# Fitting a helical minibinder to a ubiquitin-like domain

A protein surface that mixes exposed hydrocarbon with charged and polar groups poses a double problem: a binder must cover the former without depriving the latter of partners. The site studied here, on a ubiquitin-like domain-containing protein from Gnathostomata, was of this kind, with isoleucine-rich strands bordered by arginines, lysines and polar loops. Edits to an 88-residue minibinder were tried in succession, each mutant being built on the best design so far. All structures and binding outcomes were computed, and none was measured.

Target sequence: MGRTYQVSVIGMQGEKKTIDVANSEEEFNNMTVEKFKKKLAEKLPQEASDLSALRLLYTSKQLNDTDKFSDHGIKDKAIICIIIRLPGGR

Starting binder sequence: SDEEDEEEFEAALAALEIIAGMAKNDPEMDIETLVANAGRFAKIAPERGTRKNRKEFKAKLEKLKDTGVEAFVELVEEFLELIEENAQ

Predicted complex (target, then binder):
């Protein structure tokens, strides 16, 4: 009885990309940031293949890997911004 | 749609605010990374913004100048000029 729950990310060139996250509200609310980053690496290998280089931002907060989507009130169709570390950074 | 554009605008502004805080407080983030990502989000806001949102956008851009990083000052000045050009 589930439906697809999605969020959007803002990519390297400013384009919005939609990512399927879960097929139930329970799964969506319990999605961890760490697990979501792994989904990003699968869907956006050019932007997100190095998980240690990704930082995720939602509203005015940087997200921690152990946080759940529900911890920040992330809802279906939310927009998450990503910061990608440039080569040569520490 | 105007609603999707407004949501993208709000997300870009929030990201700029966080990046300014990182420049001041996060030792793991290098300045080149912060400037590159700030430029990316700053480009979205003029394209997605409405006239009512431009004051808020300018205020966020001015906060980037408060970091004291010359590359951020140059970025802010470039985008303030773009906002003024689009206001006509």
């Amino acid at each position: 009885m589930g439906r697809t729950y999605q969020v959007s990310v803002i990519g390297m060139q400013g384009e919005k990309k939609t990512i399927d996250v879960a097929n139930s509200e329970e799964e969506f609310n319990n999605m961890t940031v760490e697990k979501f980053k792994k989904k990003l690496a699968e869907k956006l290998p050019q932007e997100a293949s190095d998980l240690s280089a990704l930082r995720l931002l939602y509203t005015s907060k940087q997200l921690n890997d152990t946080d759940k989507f529900s911890d920040h009130g992330i809802k279906d169709k939310a927009i998450i911004c990503i910061i990608i570390r440039l080569p040569g950074g520490r | 749609s105007d609603e999707e554009d407004e949501e993208e605008f709000e997300a870009a502004l929030a990201a700029l605010e966080i990046i300014a805080g990182m420049a001041k407080n996060d030792p793991e983030m290098d300045i080149e990374t912060l400037v590159a990502n700030a430029g990316r989000f700053a480009k979205i806001a003029p394209e997605r913004g409405t006239r009512k949102n431009r004051k808020e956008f300018k205020a966020k851009l001015e906060k980037l100048k408060d970091t004291g990083v010359e590359a951020f000052v140059e970025l802010v000045e470039e985008f303030l000029e773009l906002i003024e050009e689009n206001a006509q």

## A36R and I44F

With A36R and I44F, the binder's engagement was predicted to be severely impaired. In its second helix, Ala36 had rested against target Leu86 and Ile44 against target Gly14. The mutant could not be placed reliably. Either larger side chain might have crowded a target loop, but their effects were not separated.

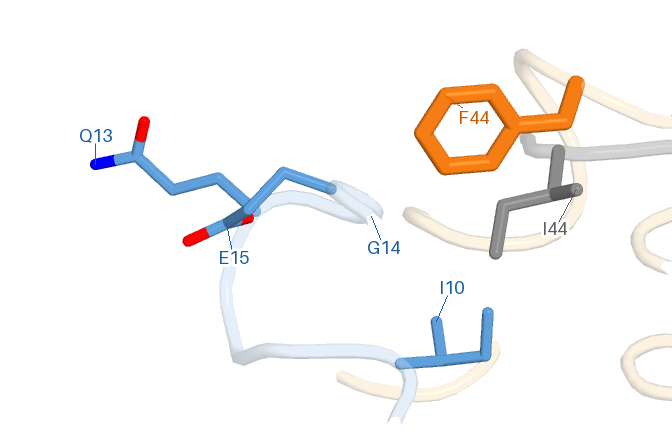
I44F laid onto the earlier pose near target Ile10 and Gly14, with the old side chain gray, the new one orange and target residues blue. These views use one predicted model apiece and draw its polar contacts as dashes; the description keeps to bonds found in a majority of the models.

## T33D

Taken alone, T33D was expected to bind far less tightly than the starting design. Binder Thr33 had lain against target Arg85 and hydrogen-bonded to the backbone of target Leu86. Aspartate might seem suited to a neighbouring arginine, yet no dependable complex emerged, and the earlier contacts did not explain why.

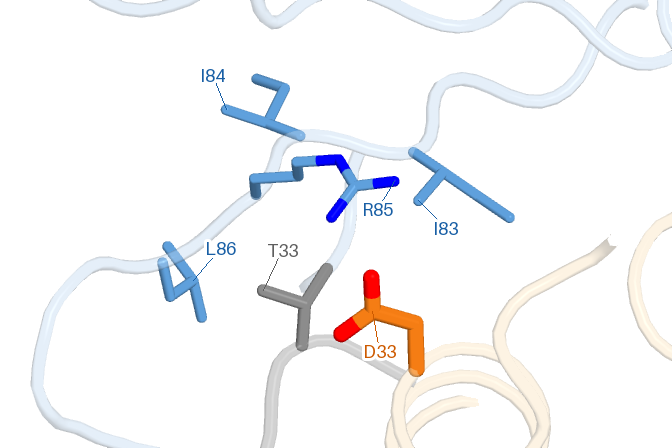
T33D beside target Ile84, Arg85 and Leu86.

## E32R and T33D

The mutant combining E32R and T33D was judged far worse in predicted binding. Binder Glu32 had only grazed target Leu86, and reversing its charge did not restore a defined binding mode alongside Asp33.

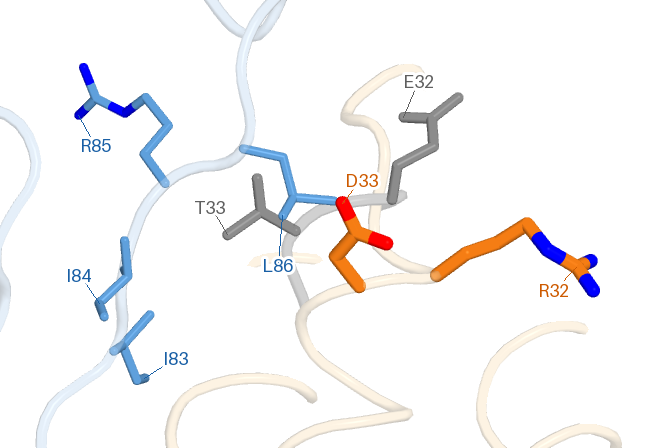
E32R and T33D laid onto the earlier pose near target Arg85 and Leu86.

## F41H and K58V

Introducing F41H and K58V was predicted to impair engagement greatly, and left the binder's position uncertain. Binder Phe41 had covered target Ile10 and Cys81, whereas Lys58, in the binder's third helix, had no stable contact. The more polar histidine, facing hydrophobic strands, was the likelier cause, although it was not isolated.

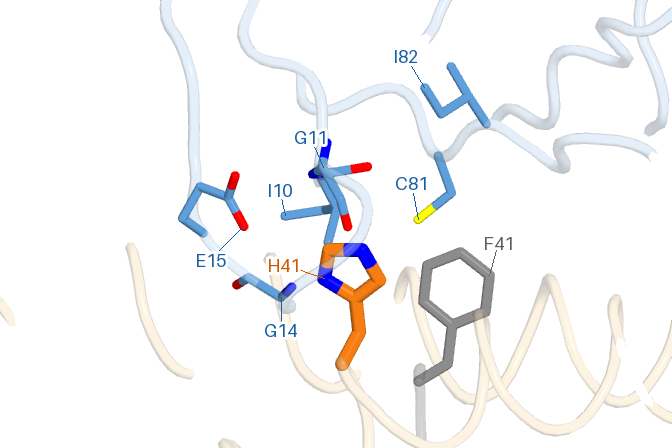
F41H laid onto the earlier pose near target Ile10 and Cys81.

## M22F and N37F

Together, M22F and N37F were expected to weaken binding sharply. Binder Met22 had touched target Gln62 and Ile83, while binder Asn37 had met target Ile83 and hydrogen-bonded to the Ile84 backbone. No reliable arrangement remained. A phenylalanine side chain cannot replace that bond, and two rings may also have crowded target Ile83.

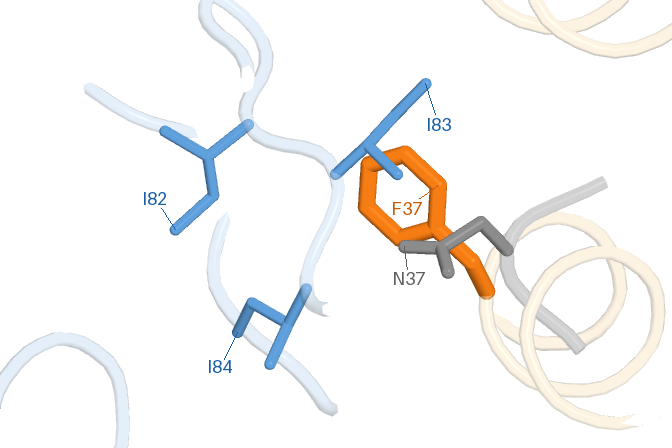
N37F laid onto the earlier pose beside target Ile82, Ile83 and Ile84.

## G39R and R40V

The G39R and R40V mutant was judged better in predicted binding, and both edits were carried forward. Binder position 39 made no lasting contact before or after. Binder Val40 retained the arginine's contact with target Met12, which binder Asn37 now also reached, while binder Ala36 lost target Leu86. A compact hydrocarbon plausibly suited methionine, but the gain belonged to the pair.

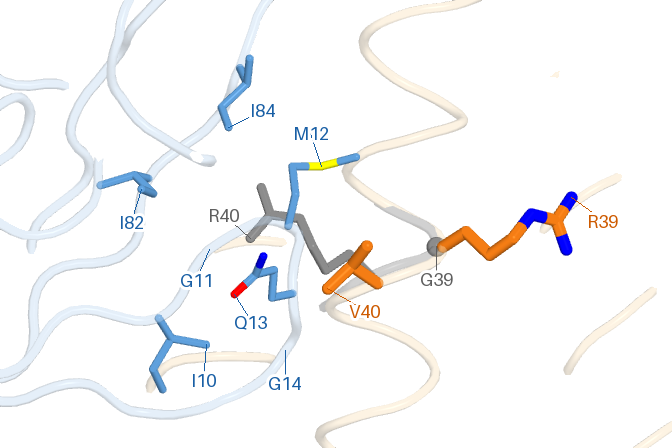
G39R and R40V with target Gly11, Met12, Gln13 and Gly14.

## D26E and V40I

With D26E and V40I, engagement was predicted to be roughly preserved, and neither edit was kept. Unlike the shorter aspartate, binder Glu26 hydrogen-bonded to target Gln62, and binder Ile40 still lay against target Met12. Binder Ala36 regained target Leu86 as binder Asn37 lost target Met12, so gains and losses may have cancelled.

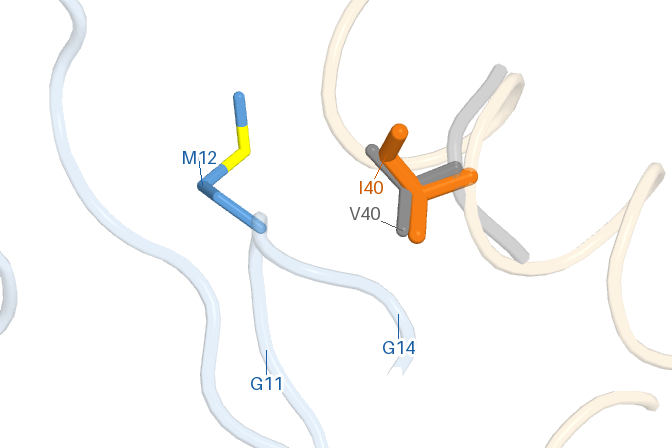
V40I beside target Gly11, Met12 and Gly14.

## E7W and E8L

The E7W and E8L mutant was expected to bind far less tightly than the best design so far, and had no trustworthy placement. In the binder's first helix, Glu7 had only brushed target Ile79, but Glu8 had contacted target Ile10 and formed a salt bridge with target Lys16. Losing this charge pair probably mattered, though the bulky tryptophan could have contributed.

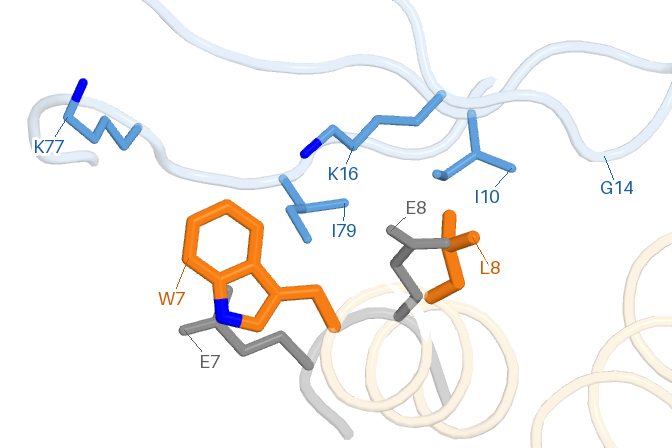
E7W and E8L near target Ile10, Lys16 and Ile79.

## E4L and I18E

Predicted binding of the E4L and I18E mutant was judged far worse, and its orientation was unresolved. Binder Glu4 had scarcely reached target Lys16, whereas binder Ile18 had sat against target Leu57, Ser60 and Lys61. Partly burying a carboxylate beside leucine could have been costly, although E4L could not be excluded.

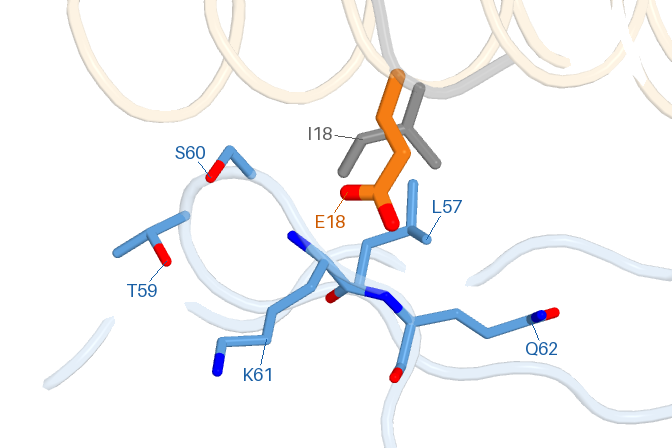
I18E near target Leu57, Ser60 and Lys61.

## N37V

Introducing N37V was predicted to impair engagement severely, with no credible complex remaining. Binder Asn37 had contacted target Met12 and Ile83 while bonding to the target's Ile84 backbone. Valine offers hydrocarbon but no side-chain hydrogen bond, so this single edit suggested that the amide anchored the helix.

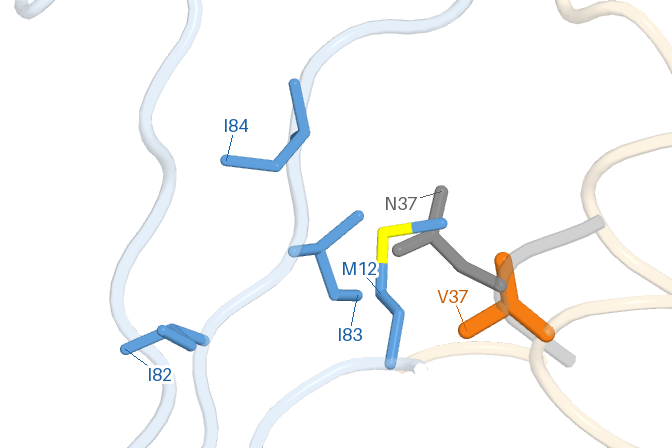
N37V beside target Met12, Ile83 and Ile84.

## I18V

Taken alone, I18V was expected to tighten binding, and it was carried forward. Binder Val18 kept the contacts with target Leu57, Ser60 and Lys61. In addition, binder Ala14 now touched target Ser60, to which binder Glu17 formed a hydrogen bond. Removing one carbon may have let the first helix settle closer to this loop.

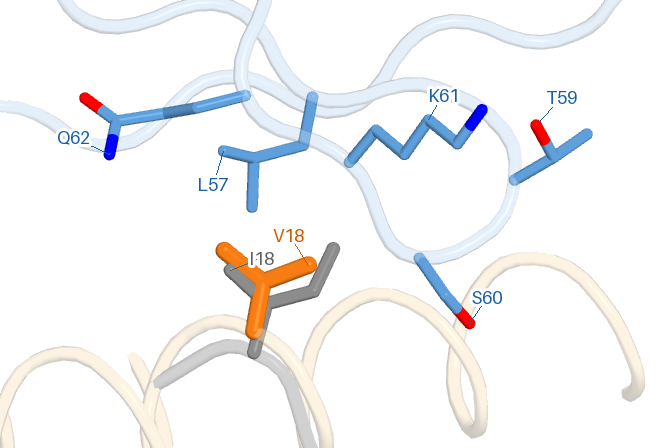
I18V beside target Leu57, Ser60 and Lys61.

## G21D

The G21D mutant was judged about equivalent in predicted binding and was not retained. Neither glycine nor aspartate at this position in the binder's first helix engaged the target consistently, so the added charge presumably faced solvent.

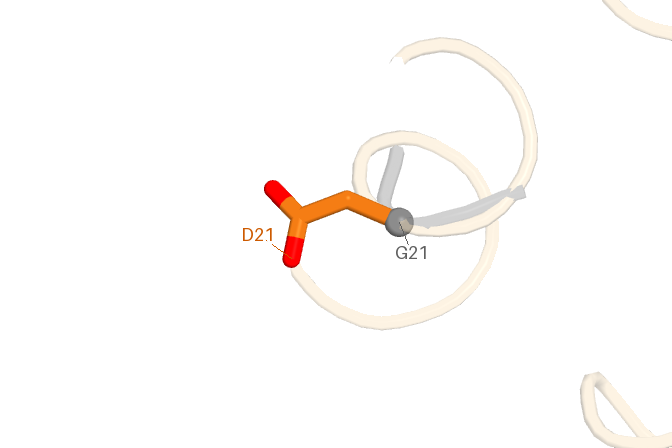
G21D, with no target residue close enough to be drawn.

## E8K and T33I

With E8K and T33I, engagement was predicted to be greatly impaired, and the binder had no well-defined position. Lysine replaced binder Glu8's attraction to target Lys16 with a like charge. Isoleucine removed the hydroxyl of binder Thr33, the residue that had bonded to the target's Leu86 backbone. Either change could have been responsible.

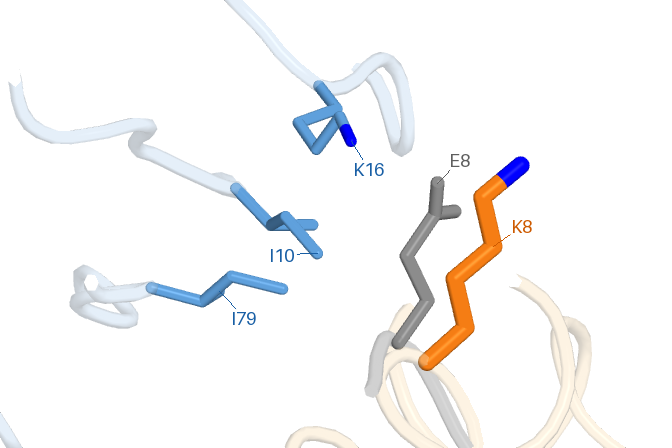
E8K laid onto the earlier pose near target Ile10, Lys16 and Ile79.

## M29F

Taken alone, M29F was expected to bind about as tightly as the best design so far, and was not kept. In the binder's loop, Met29 had only skimmed target Arg55 and Ile83. The ring pressed against both, as well as target Ile84 and Arg85. However, binder Thr33 lost its bond to the target's Leu86 backbone, perhaps offsetting the extra packing.

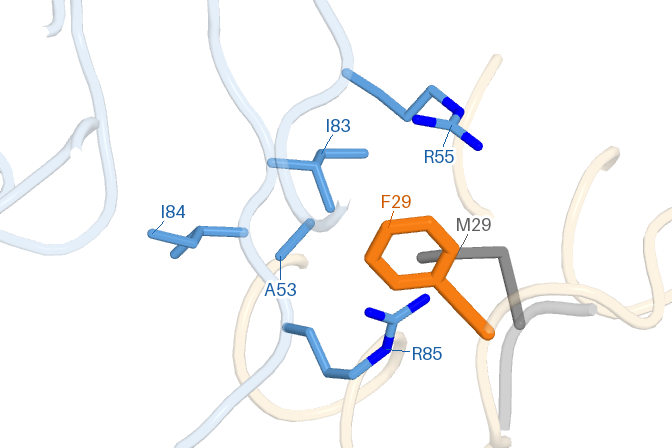
M29F beside target Arg55, Ile83, Ile84 and Arg85.

## M29F and T33D

The M29F and T33D mutant was judged roughly equivalent in predicted binding and was not adopted. Binder Phe29 packed as in the previous mutant, while binder Asp33 contacted target Arg85 and Leu86 and held the Leu86 backbone bond. Binder Val18 gained target Gln62, and binder Met22 lost target Ile83. Aspartate, so damaging in the starting design, was tolerated here, implying that its effect depended on the surrounding sequence.

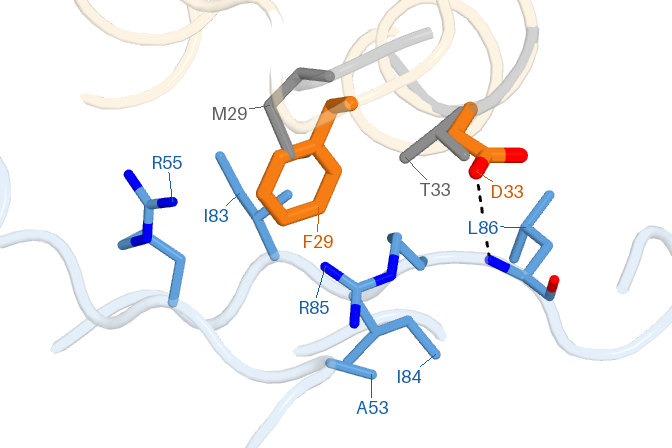
M29F and T33D near target Arg55, Arg85 and Leu86.

## V18G and T33D

Introducing V18G and T33D was predicted to enhance engagement, and both were carried forward. Binder Gly18 kept only glancing contact with target Leu57 and Ser60. Binder Asp33 preserved the threonine's interactions and added packing against target Leu86, its charge plausibly suiting target Arg85.

Binder Glu17 exchanged its hydrogen bond to target Ser60 for packing, binder Met29 gained target Arg85, and binder Phe41 gained target Ile83. These changes suggested a reseating of the helices, which could not be assigned to either edit alone.

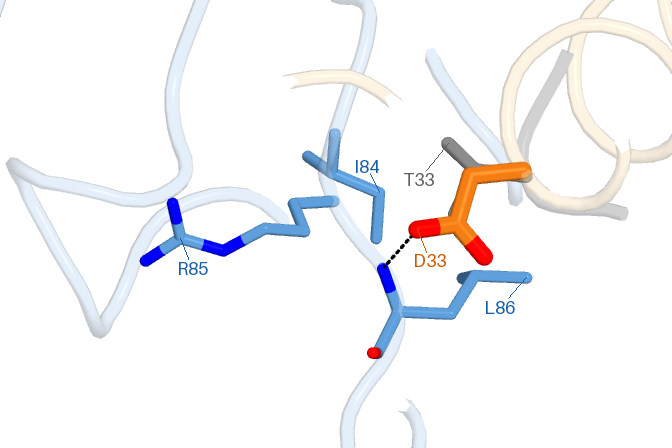
T33D with target Ile84, Arg85 and Leu86.

## E7A

On its own, E7A was expected to leave binding about as tight, and it was not retained. Binder position 7 remained at the fringe of target Ile79 with either side chain. A salt bridge appeared between binder Arg48 and target Glu15 without evident benefit.

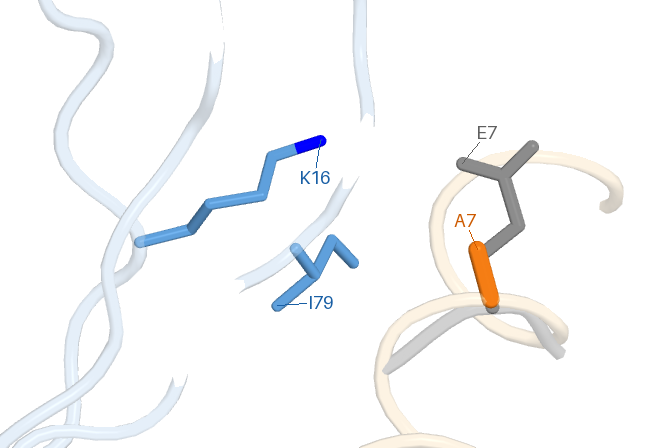
E7A near target Lys16 and Ile79.

## F41H and E85R

The F41H and E85R mutant was judged far worse in predicted binding. Binder His41 still met target Ile10 and Cys81 but no longer reached Ile83. Binder position 85, in the fourth helix, had no persistent contact in either form. Histidine had now fared badly with two different partner edits outside the interface, supporting the inference that this patch needed a larger, nonpolar side chain.

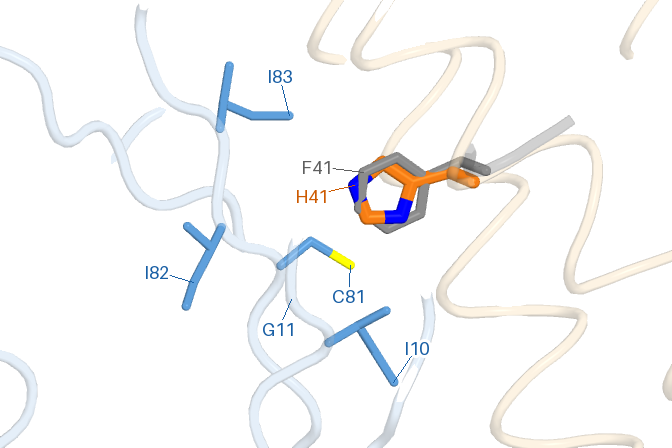
F41H beside target Ile10, Cys81 and Ile83.

## M29F and E77D

With M29F and E77D, engagement was predicted to be impaired, and neither was kept. Binder Met29 already lay against target Arg55, Ile84 and Arg85, and phenylalanine added Ile83. Binder position 77 made no regular contact before or after. The contacts did not explain the decline.

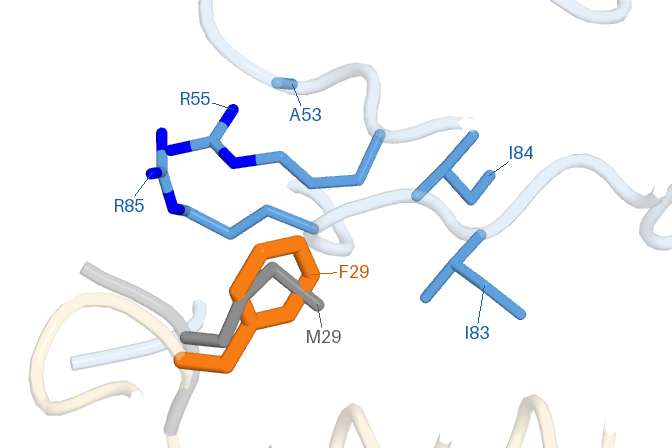
M29F with target Arg55, Ile83, Ile84 and Arg85.

## The final design and the preferences of the site

The overall best design was the mutant made with V18G and T33D. It differed from the start by I18G, T33D, G39R and R40V, was predicted to bind far better, and had a confidently modelled interface.

Final binder sequence: SDEEDEEEFEAALAALEGIAGMAKNDPEMDIEDLVANARVFAKIAPERGTRKNRKEFKAKLEKLKDTGVEAFVELVEEFLELIEENAQ

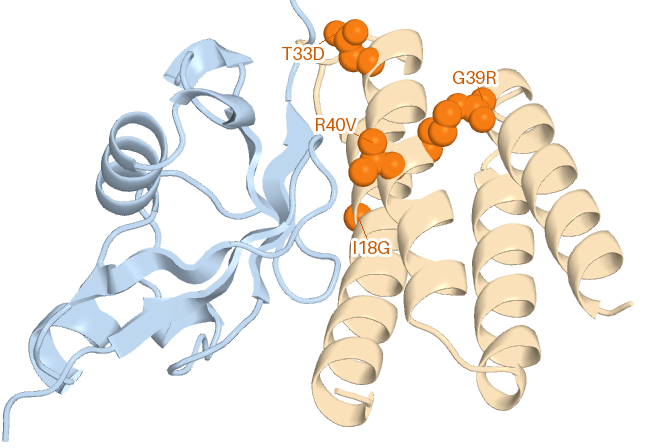
The final complex, with the target pale blue, the binder pale orange and side chains that differ from the start as orange spheres.

The predictions favored a nonpolar centre over the target's strands. Binder Phe41 covered target Ile10, Cys81 and Ile83, supported by binder Ala11, Ala15, Ile19 and Met22. Valine or isoleucine at binder position 40 suited target Met12, and binder Ile44 lay against target Gly14. Near target Leu57 and Ser60, a small residue was favored at binder position 18: valine over isoleucine, and then glycine in combination with Asp33.

Around this centre, the predictions favored specific polar partners. Binder Glu8 paired with target Lys16, binder Asn37 bonded to the target's Ile84 backbone, and binder position 33 bonded to the target's Leu86 backbone, with aspartate tolerated only in the later backgrounds. In the final model, binder Asp26 and Glu28 also formed salt bridges with target Arg55, and Glu28 another with target Arg85.

The changes to avoid were hydrophobic replacement of binder Asn37 and, on the less direct evidence of paired edits, loss of the acid at position 8, a carboxylate at 18, histidine at 41, and added bulk at 36 and 44. More contact was not sufficient in itself, since phenylalanine at binder position 29 reached more of the target than methionine but never improved predicted binding.